Engineer: The target is 3-dehydroquinate dehydratase, with this sequence: MPRSLANAPIMILNGPNLNLLGQRQPEIYGSDTLADVEALCVKAAAAHGGTVDFRQSNHEGELVDWIHEARLNHCGIVINPAAYSHTSVAILDALNTCDGLPVVEVHISNIHQREPFRHHSYVSQRADGVVAGCGVQGYVFGVERIAALAGAGSARA

The starting design is a 63-residue minibinder: RRPRDDRRRVLVVVRDMAGAARALRALPRTDDTFYIINVGEDFSQAFVDRLQDDARRQGIEPL

Structure prediction before any mutation:
């Protein structure tokens, strides 16, 4: 049975250092905390009758394991892979196991204005959408896109 | 849904949050892959042009 927002949460994954959001480099990332981001995501999903499962890890393997969990139990993934965007074939390969699962990649900053090594993301090769440079609102856009992709034809009923 | 390699890949460059919201609403409710990049209001057209040229070299269509 296909999963939708009505019967499964959106997995929202946050990579390394995002536990320090709001405390570090506010000129780049703003003053909102990760708890503030979670609240925005909860509100956005609830507007569509859905829920979120919101997690952060500094550990690449833990993110991989959570992607495997989402493969079986969630209706979509919103992922801000942070530094692992630019280095992690492991995360890309984990996402590639999630056949049919909508995936939206989020970056708080505009990574294309930063160092050249940030311009490339492995995750973008699998993602169904990428939102960059929209601050924490990018997560809300990600939730909205998952709702449209996972609930296509059903979210409007 | 179309196979991933056959999906159209589309870049939308926007300059503010209202632009990002409009871009998201205007995207098809299909399986196209999209990239929305907010460059801010102060960035030059030359920067935007280079970003779009880089996208084209990777098979991503700027809108």
């Amino acid at each position: 049975m296909p999963r939708s927002l009505a019967n499964a949460p959106i997995m929202i994954l946050n990579g390394p250092n995002l536990n320090l959001l709001g405390q570090r480099q506010p000129e780049i990332y703003g003053s909102d905390t990760l708890a503030d981001v979670e609240a925005l995501c909860v509100k956005a999903a609830a507007a569509h009758g859905g829920t979120v499962d919101f997690r952060q890890s500094n550990h690449e393997g833990e993110l991989v394991d959570w992607i495997h969990e989402a493969r079986l139990n969630h209706c979509g993934i919103v992922i801000n892979p942070a530094a692992y965007s630019h280095t992690s074939v492991a995360i890309l390969d984990a996402l590639n196991t999630c056949d049919g699962l909508p995936v939206v990649e989020v970056h708080i900053s505009n990574i294309h204005q930063r160092e050249p090594f940030r311009h490339h993301s492995y995750v973008s090769q699998r993602a169904d959408g990428v939102v960059a440079g929209c601050g924490v609102q990018g997560y809300v856009f990600g939730v909205e896109r998952i709702a449209a992709l996972a609930g296509a034809g059903s979210a409007r009923a | 849904r179309r196979p991933r390699d056959d999906r159209r890949r589309v870049l939308v460059v926007v300059r503010d949050m209202a632009g990002a919201a409009r871009a998201l609403r205007a995207l098809p409710r299909t399986d196209d892959t999209f990239y929305i990049i907010n460059v801010g209001e102060d960035f030059s057209q030359a920067f935007v042009d280079r970003l779009q040229d880089d996208a084209r070299r990777q098979g991503i269509e700027p809108l």

Where do they meet?

Analyst: The binder's second strand pairs with the target's backbone from Asp128 to Ala132. Its first helix covers target Phe141 and reaches Arg145, while its second lies against target His112 and Gln113. Every residue numbered above 100 here is the target's, and the rest are the binder's. The structures and outcomes all come from computed predictions of the interface, with no measured affinity behind them.

Engineer: Taking the start as the working design, what does R7M do?

Analyst: Arg7, in the binder's opening loop, forms a salt bridge with target Asp128. The change is predicted to weaken binding, so arginine stays. The variant cannot be placed reliably on the target, leaving its contacts unknown, but losing a positive charge near Asp128 is a plausible cause.

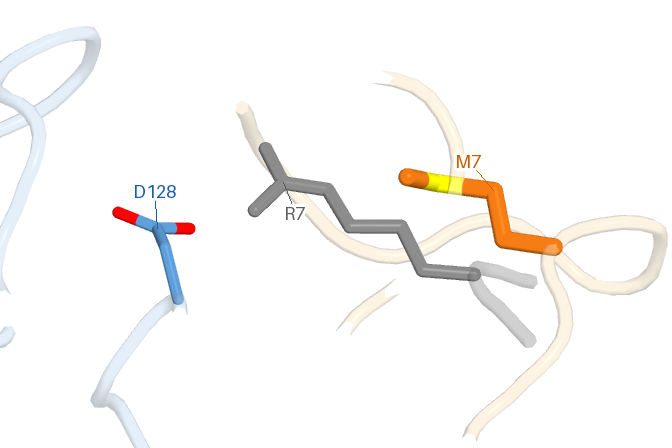
R7M beside target Asp128, with the old side chain gray, the new one orange and target residues blue. In every panel, a dashed line is a polar contact in that particular model; the text goes by what most predictions agree on, which may be fewer bonds.

Engineer: And A26R?

Analyst: Ala26 is in the first helix and has no consistent target contact. Predicted binding is essentially unchanged, and the change is not kept. Arginine finds no lasting partner either, which probably explains the indifference.

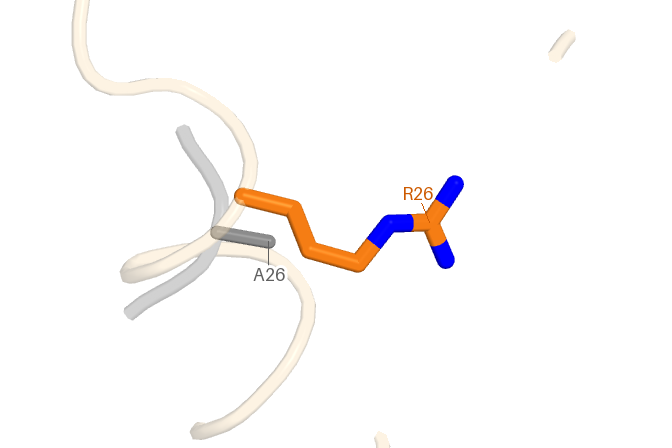
A26R, with no target residue near enough to draw.

Engineer: What about F47L?

Analyst: Phe47, in the second helix, rests against target Gln113. Leucine is predicted to strengthen binding greatly, and this becomes the working design. Leu47 touches both His112 and Gln113. Binder Arg50 gains hydrogen bonds to His119 and the backbone of His112, while Phe43 leaves Gln113. The smaller, branched side chain may let the helix settle more snugly than a rigid ring allows.

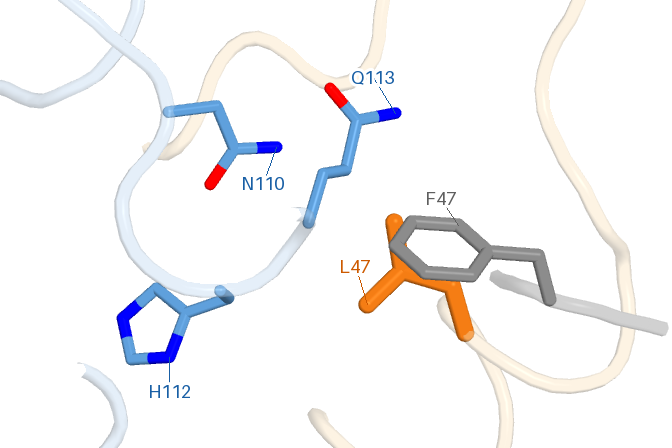
F47L with target Asn110, His112 and Gln113.

Engineer: How does R29V/V39N fare?

Analyst: Both sit in loops. Arg29 has no regular partner, and the backbone of Val39 hydrogen-bonds to target Gln113. The pair is expected to hurt and is dropped. Val29 meets Ala148, and Asn39 adds hydrogen bonds to Asn110 and Gln113, but binder Thr30 loses its backbone bond to Arg145. New polar contacts may not repay the cost of shedding water, though neither change can be blamed separately.

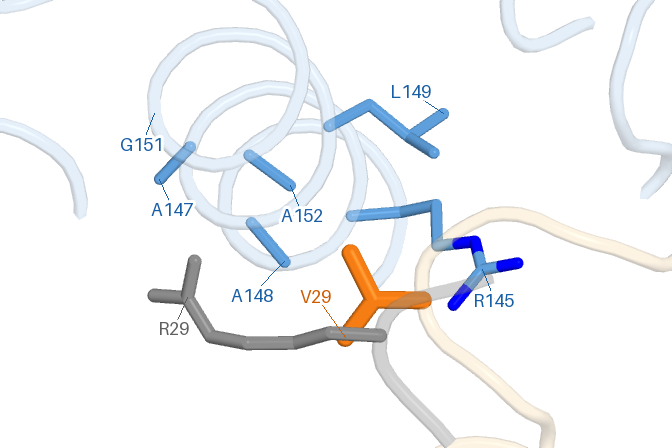
R29V with target residues including Arg145, Ala148 and Leu149.

Engineer: What happens with L47H?

Analyst: Leu47 lies against target His112 and Gln113. Histidine is predicted to be damaging, so leucine remains. His47 holds neither contact, and although binder Phe43 returns to Gln113, Asn38, Val39 and Arg50 each lose a hydrogen bond. A polar ring seems a poor substitute for a compact hydrophobic group here.

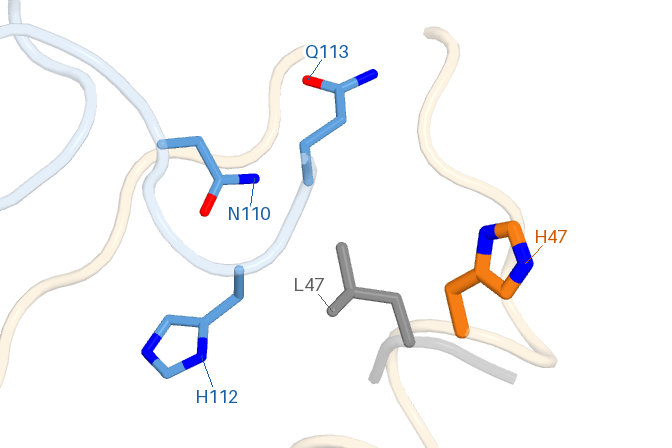
L47H with target Asn110, His112 and Gln113.

Engineer: And L24W?

Analyst: Leu24, in the first helix, leans on target Phe141. The prediction is for weaker binding, and Leu24 is retained. Tryptophan reaches both Phe141 and Arg145, but binder Phe34 loses its backbone pairing with Asp128 and its contact with Gly129. The bulky ring may push the neighboring strand out of place.

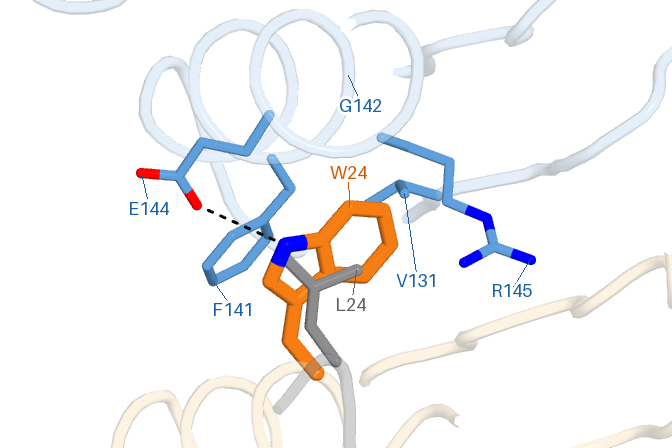
L24W with target residues including Phe141, Glu144 and Arg145.

Engineer: What does I36F/R50T do?

Analyst: Ile36, in the second strand, pairs with the backbone of target Val130 and Ala132. Arg50, in the second helix, hydrogen-bonds to His112 and His119. This design is predicted to weaken binding sharply and is set aside. Phe36 keeps the pairing and adds contacts with Val131 and Cys134, while Thr50 disengages. Binder Phe34 also loses Gly129, and Leu47 loses His112. Crowding at the strand, the lost arginine bonds, or both could be responsible.

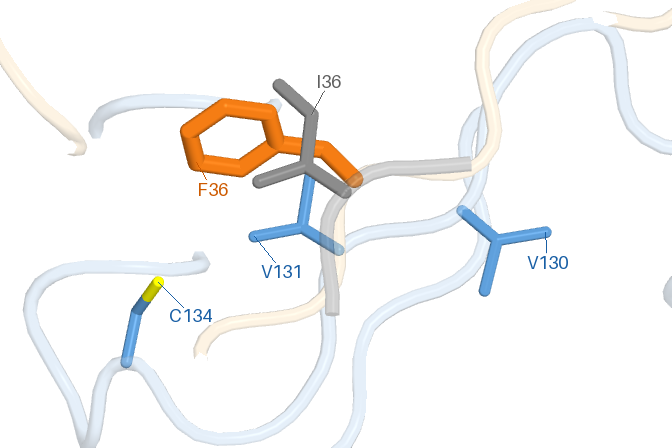
I36F with target Val130, Val131 and Cys134.

Engineer: How about T30D/S44D?

Analyst: Of these two loop residues, Thr30 bonds through its backbone to target Arg145, and Ser44 has no stable contact. The pair is predicted to be tolerated, without a gain, so it is not adopted. Asp30 only grazes Arg145 and Leu149, and Asp44 stays free, suggesting that the Thr30 bond is dispensable.

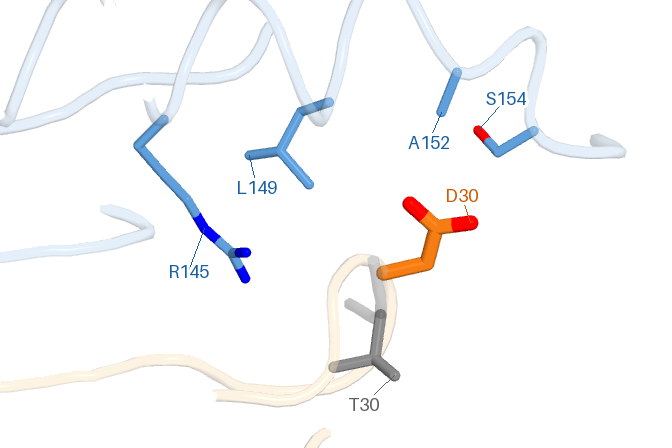
T30D with target residues including Arg145 and Leu149.

Engineer: And T33I/Y35R?

Analyst: Both are on the second strand, with Thr33 against target Asp128 and Tyr35 against Val130. Together they are predicted to be advantageous, and both join F47L in the working design. Ile33 and Arg35 touch the same partners as before, so the contacts do not explain the gain. Isoleucine's preference for strands might contribute, but the two changes arrive together.

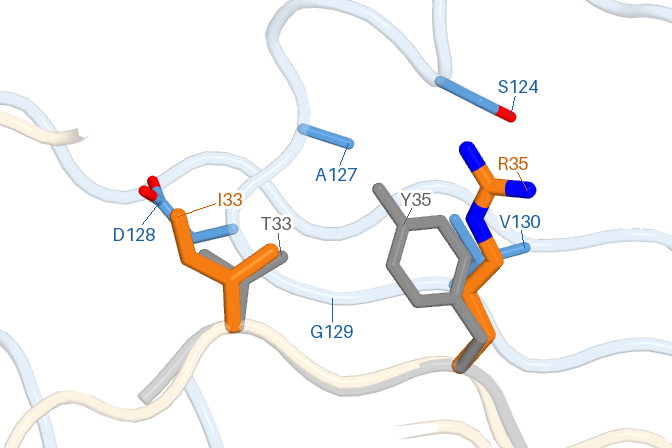
T33I/Y35R with target residues including Ser124, Asp128 and Val130.

Engineer: What comes of N38E?

Analyst: Asn38 ends that strand. Its backbone bonds to target Asn110 and Ala132, and its side chain sits on Gly133 and hydrogen-bonds to that residue's backbone. Glutamate is expected to hurt badly, so asparagine stays. Glu38 keeps the backbone bonds and touches Gly133 and Cys134, but the hydrogen bond to Gly133 disappears. An amide can donate a hydrogen bond and a carboxylate cannot, so the change probably leaves an unsatisfied charge against the target.

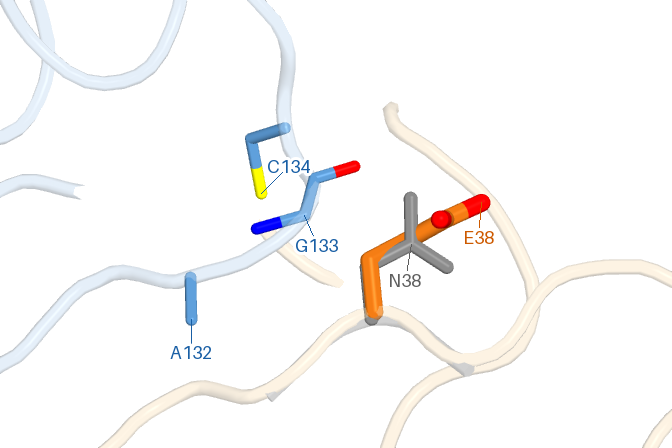
N38E with target Ala132, Gly133 and Cys134.

Engineer: What about I36F alone?

Analyst: Ile36 supplies the backbone pairing with target Val130 and Ala132. By itself, the change is predicted to be severely damaging, and it is discarded. Phe36 again keeps the pairing and presses on Val131 and Cys134, while binder Arg4 loses its bonds to Gln125, Arg126 and Asp128. The ring may be too large, shifting the binder, and it needs no help from R50T to do harm.

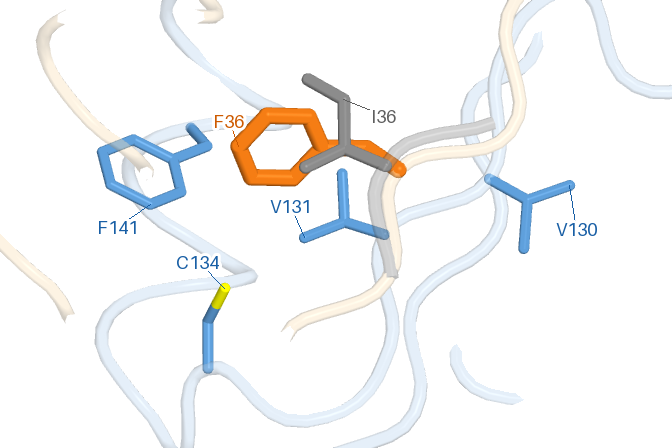
I36F with target Val130, Val131, Cys134 and Phe141.

Engineer: And D32A?

Analyst: Asp32, in the loop before the second strand, makes a backbone hydrogen bond to target Arg145. Alanine is expected neither to help nor to hurt, and the working design stands. Ala32 just brushes Asp128 and Arg145, and binder Arg4 loses its bond to Gln125. The backbone of Pro28 picks up Arg145, which may compensate.

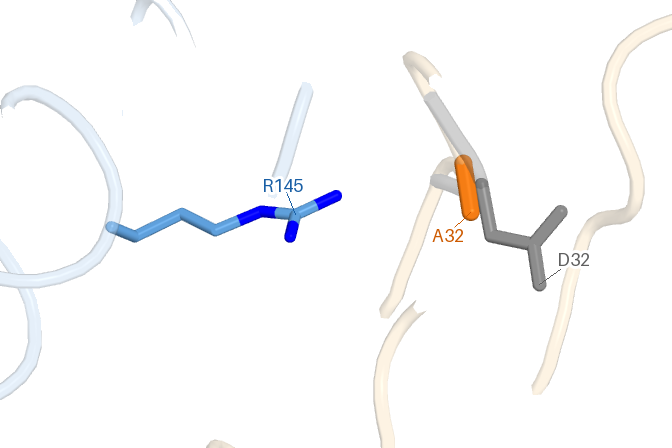
D32A with target Arg145.

Engineer: How does L24M/D32E compare?

Analyst: Leu24 contacts target Phe141, and Asp32 has that backbone bond to Arg145. Predicted binding stays about level, so neither change is carried forward. Met24 and Glu32 preserve those contacts. Binder Pro28 gains a bond to Arg145, while Arg4 lets go of Gln125 and Asp128. Flexible methionine probably fits where tryptophan is too bulky.

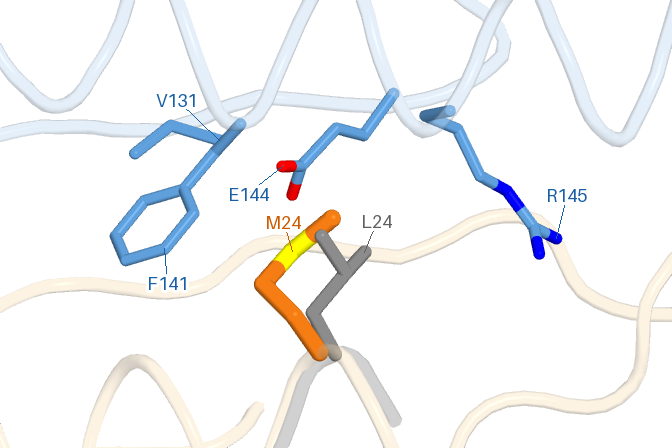
L24M with target Val131, Phe141, Glu144 and Arg145.

Engineer: What does R35S do?

Analyst: Arg35 lies over target Val130. Serine is predicted to be tolerated but brings no advantage, so arginine remains. Ser35 hardly reaches Val130, implying that a long side chain is unnecessary. That hints at Ile33 as the source of the earlier gain, though removing tyrosine could also matter.

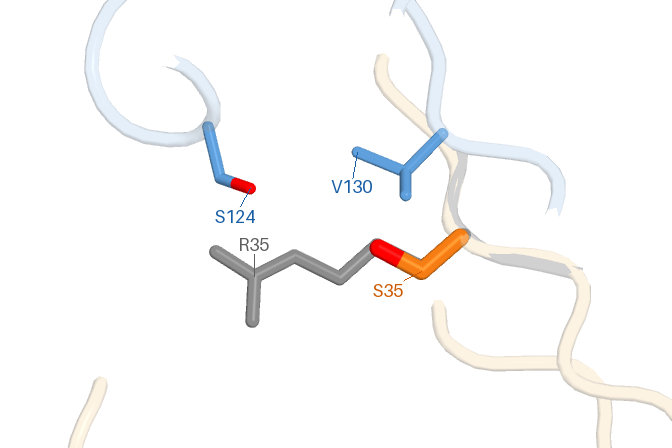
R35S with target Ser124 and Val130.

Engineer: And R7K?

Analyst: Arg7 has its salt bridge to target Asp128. The change is predicted to be neutral and is not taken up. Lys7 makes only glancing contact with Asp128. Set beside the methionine result, this suggests that nearby positive charge matters more than a precise salt bridge.

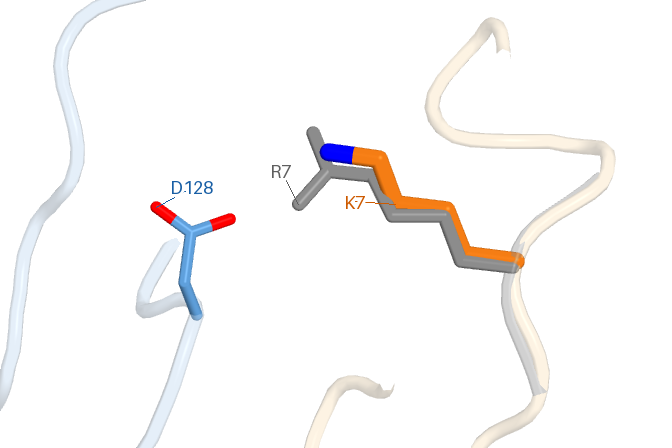
R7K with target Asp128.

Engineer: What about R4G?

Analyst: Arg4, in the opening loop, hydrogen-bonds to the backbone of target Gln125, Arg126 and Ala127 and forms a salt bridge with Asp128. It also lies against the similarly charged Arg126. Glycine leaves predicted binding much the same, and the working design keeps Arg4. Gly4 holds none of these contacts, and binder Arg2 now sits near Arg126. Bonds from a flexible end may be worth little, especially when offset by repulsion.

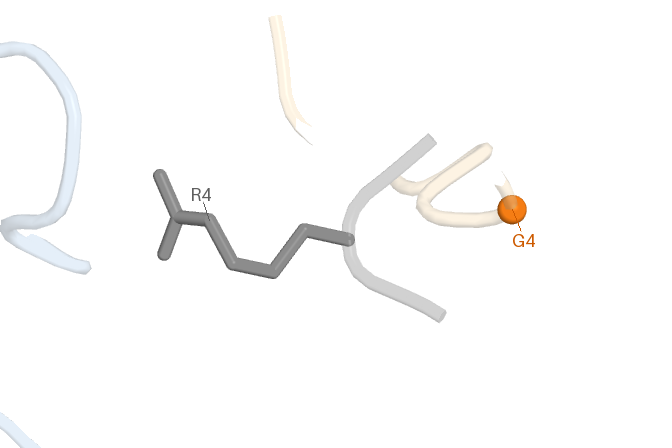
R4G, with the old binder overlaid on the new pose and no target residue near enough to draw.

Engineer: How does L51N fare?

Analyst: Leu51, in the second helix, sits against target His112. Asparagine is predicted to weaken binding greatly, so leucine stays. Asn51 makes no lasting contact, and binder Arg50 loses its bond to His119. Hydrophobic cover over the His112 ring probably helps anchor this helix, and a short polar side chain cannot provide it.

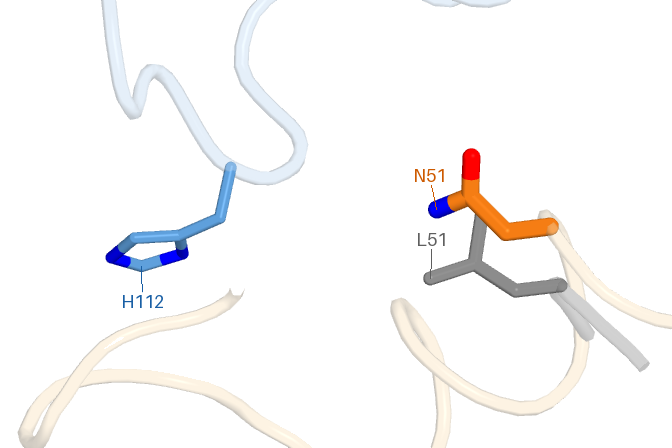
L51N with target His112.

Engineer: And P28V?

Analyst: Pro28, at the end of the first helix, only skims target Arg145. Valine is expected to help and enters the working design. Val28 nestles against Glu144 and Arg145, with a backbone hydrogen bond to the latter. Binder Leu27 also bonds to Arg145, Leu24 reaches Glu144, and Arg1 meets Leu149, while Ala21 leaves Phe141 and Phe34 loses its pairing with Asp128. Removing proline's constraint may let the helix end fit around Arg145.

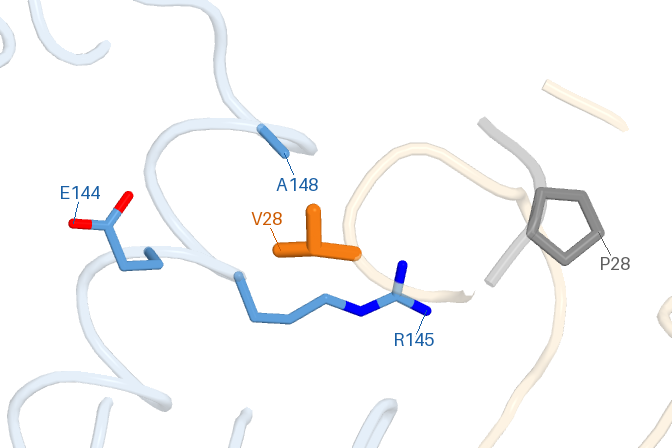
P28V with target Glu144, Arg145 and Ala148, the old binder overlaid on the new pose.

Engineer: Which design ranks highest overall?

Analyst: The one carrying P28V/T33I/Y35R/F47L. It is predicted to bind far better than the start, and its interface is modelled with confidence. Its sequence is: RRPRDDRRRVLVVVRDMAGAARALRALVRTDDIFRIINVGEDFSQALVDRLQDDARRQGIEPL

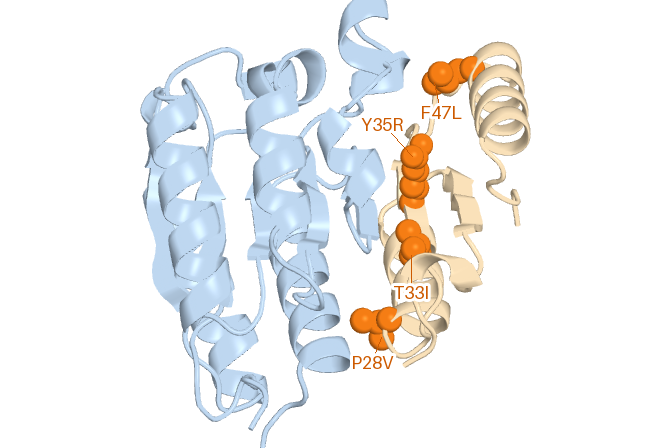
The whole final complex, with the target pale blue, the binder pale orange and side chains that differ from the start as orange spheres.

Engineer: What does this target want from a binder?

Analyst: The predictions favor a strand that pairs with target Val130 and Ala132 through binder positions 34, 36 and 38, with isoleucine at 36 and an asparagine at 38 that can bond to Gly133. On one side, they favor leucines at 47 and 51 against target His112, with Arg50 bonding nearby, although its own contribution is not isolated. On the other, binder Met17, Ala20 and a medium-sized hydrophobic residue at 24 cover target Phe141, and valine is preferred to proline at 28, where the binder's backbone engages Arg145. Position 7 appears to need a positive charge near target Asp128.

They disfavor bulky aromatics at 24 and 36, phenylalanine or histidine at 47, glutamate at 38 and a short polar residue at 51. Positions 4, 26, 30, 32, 35 and 44 look permissive for the changes tried. Extra contacts alone are a poor guide to predicted binding, since several designs gain them while loosening contacts elsewhere.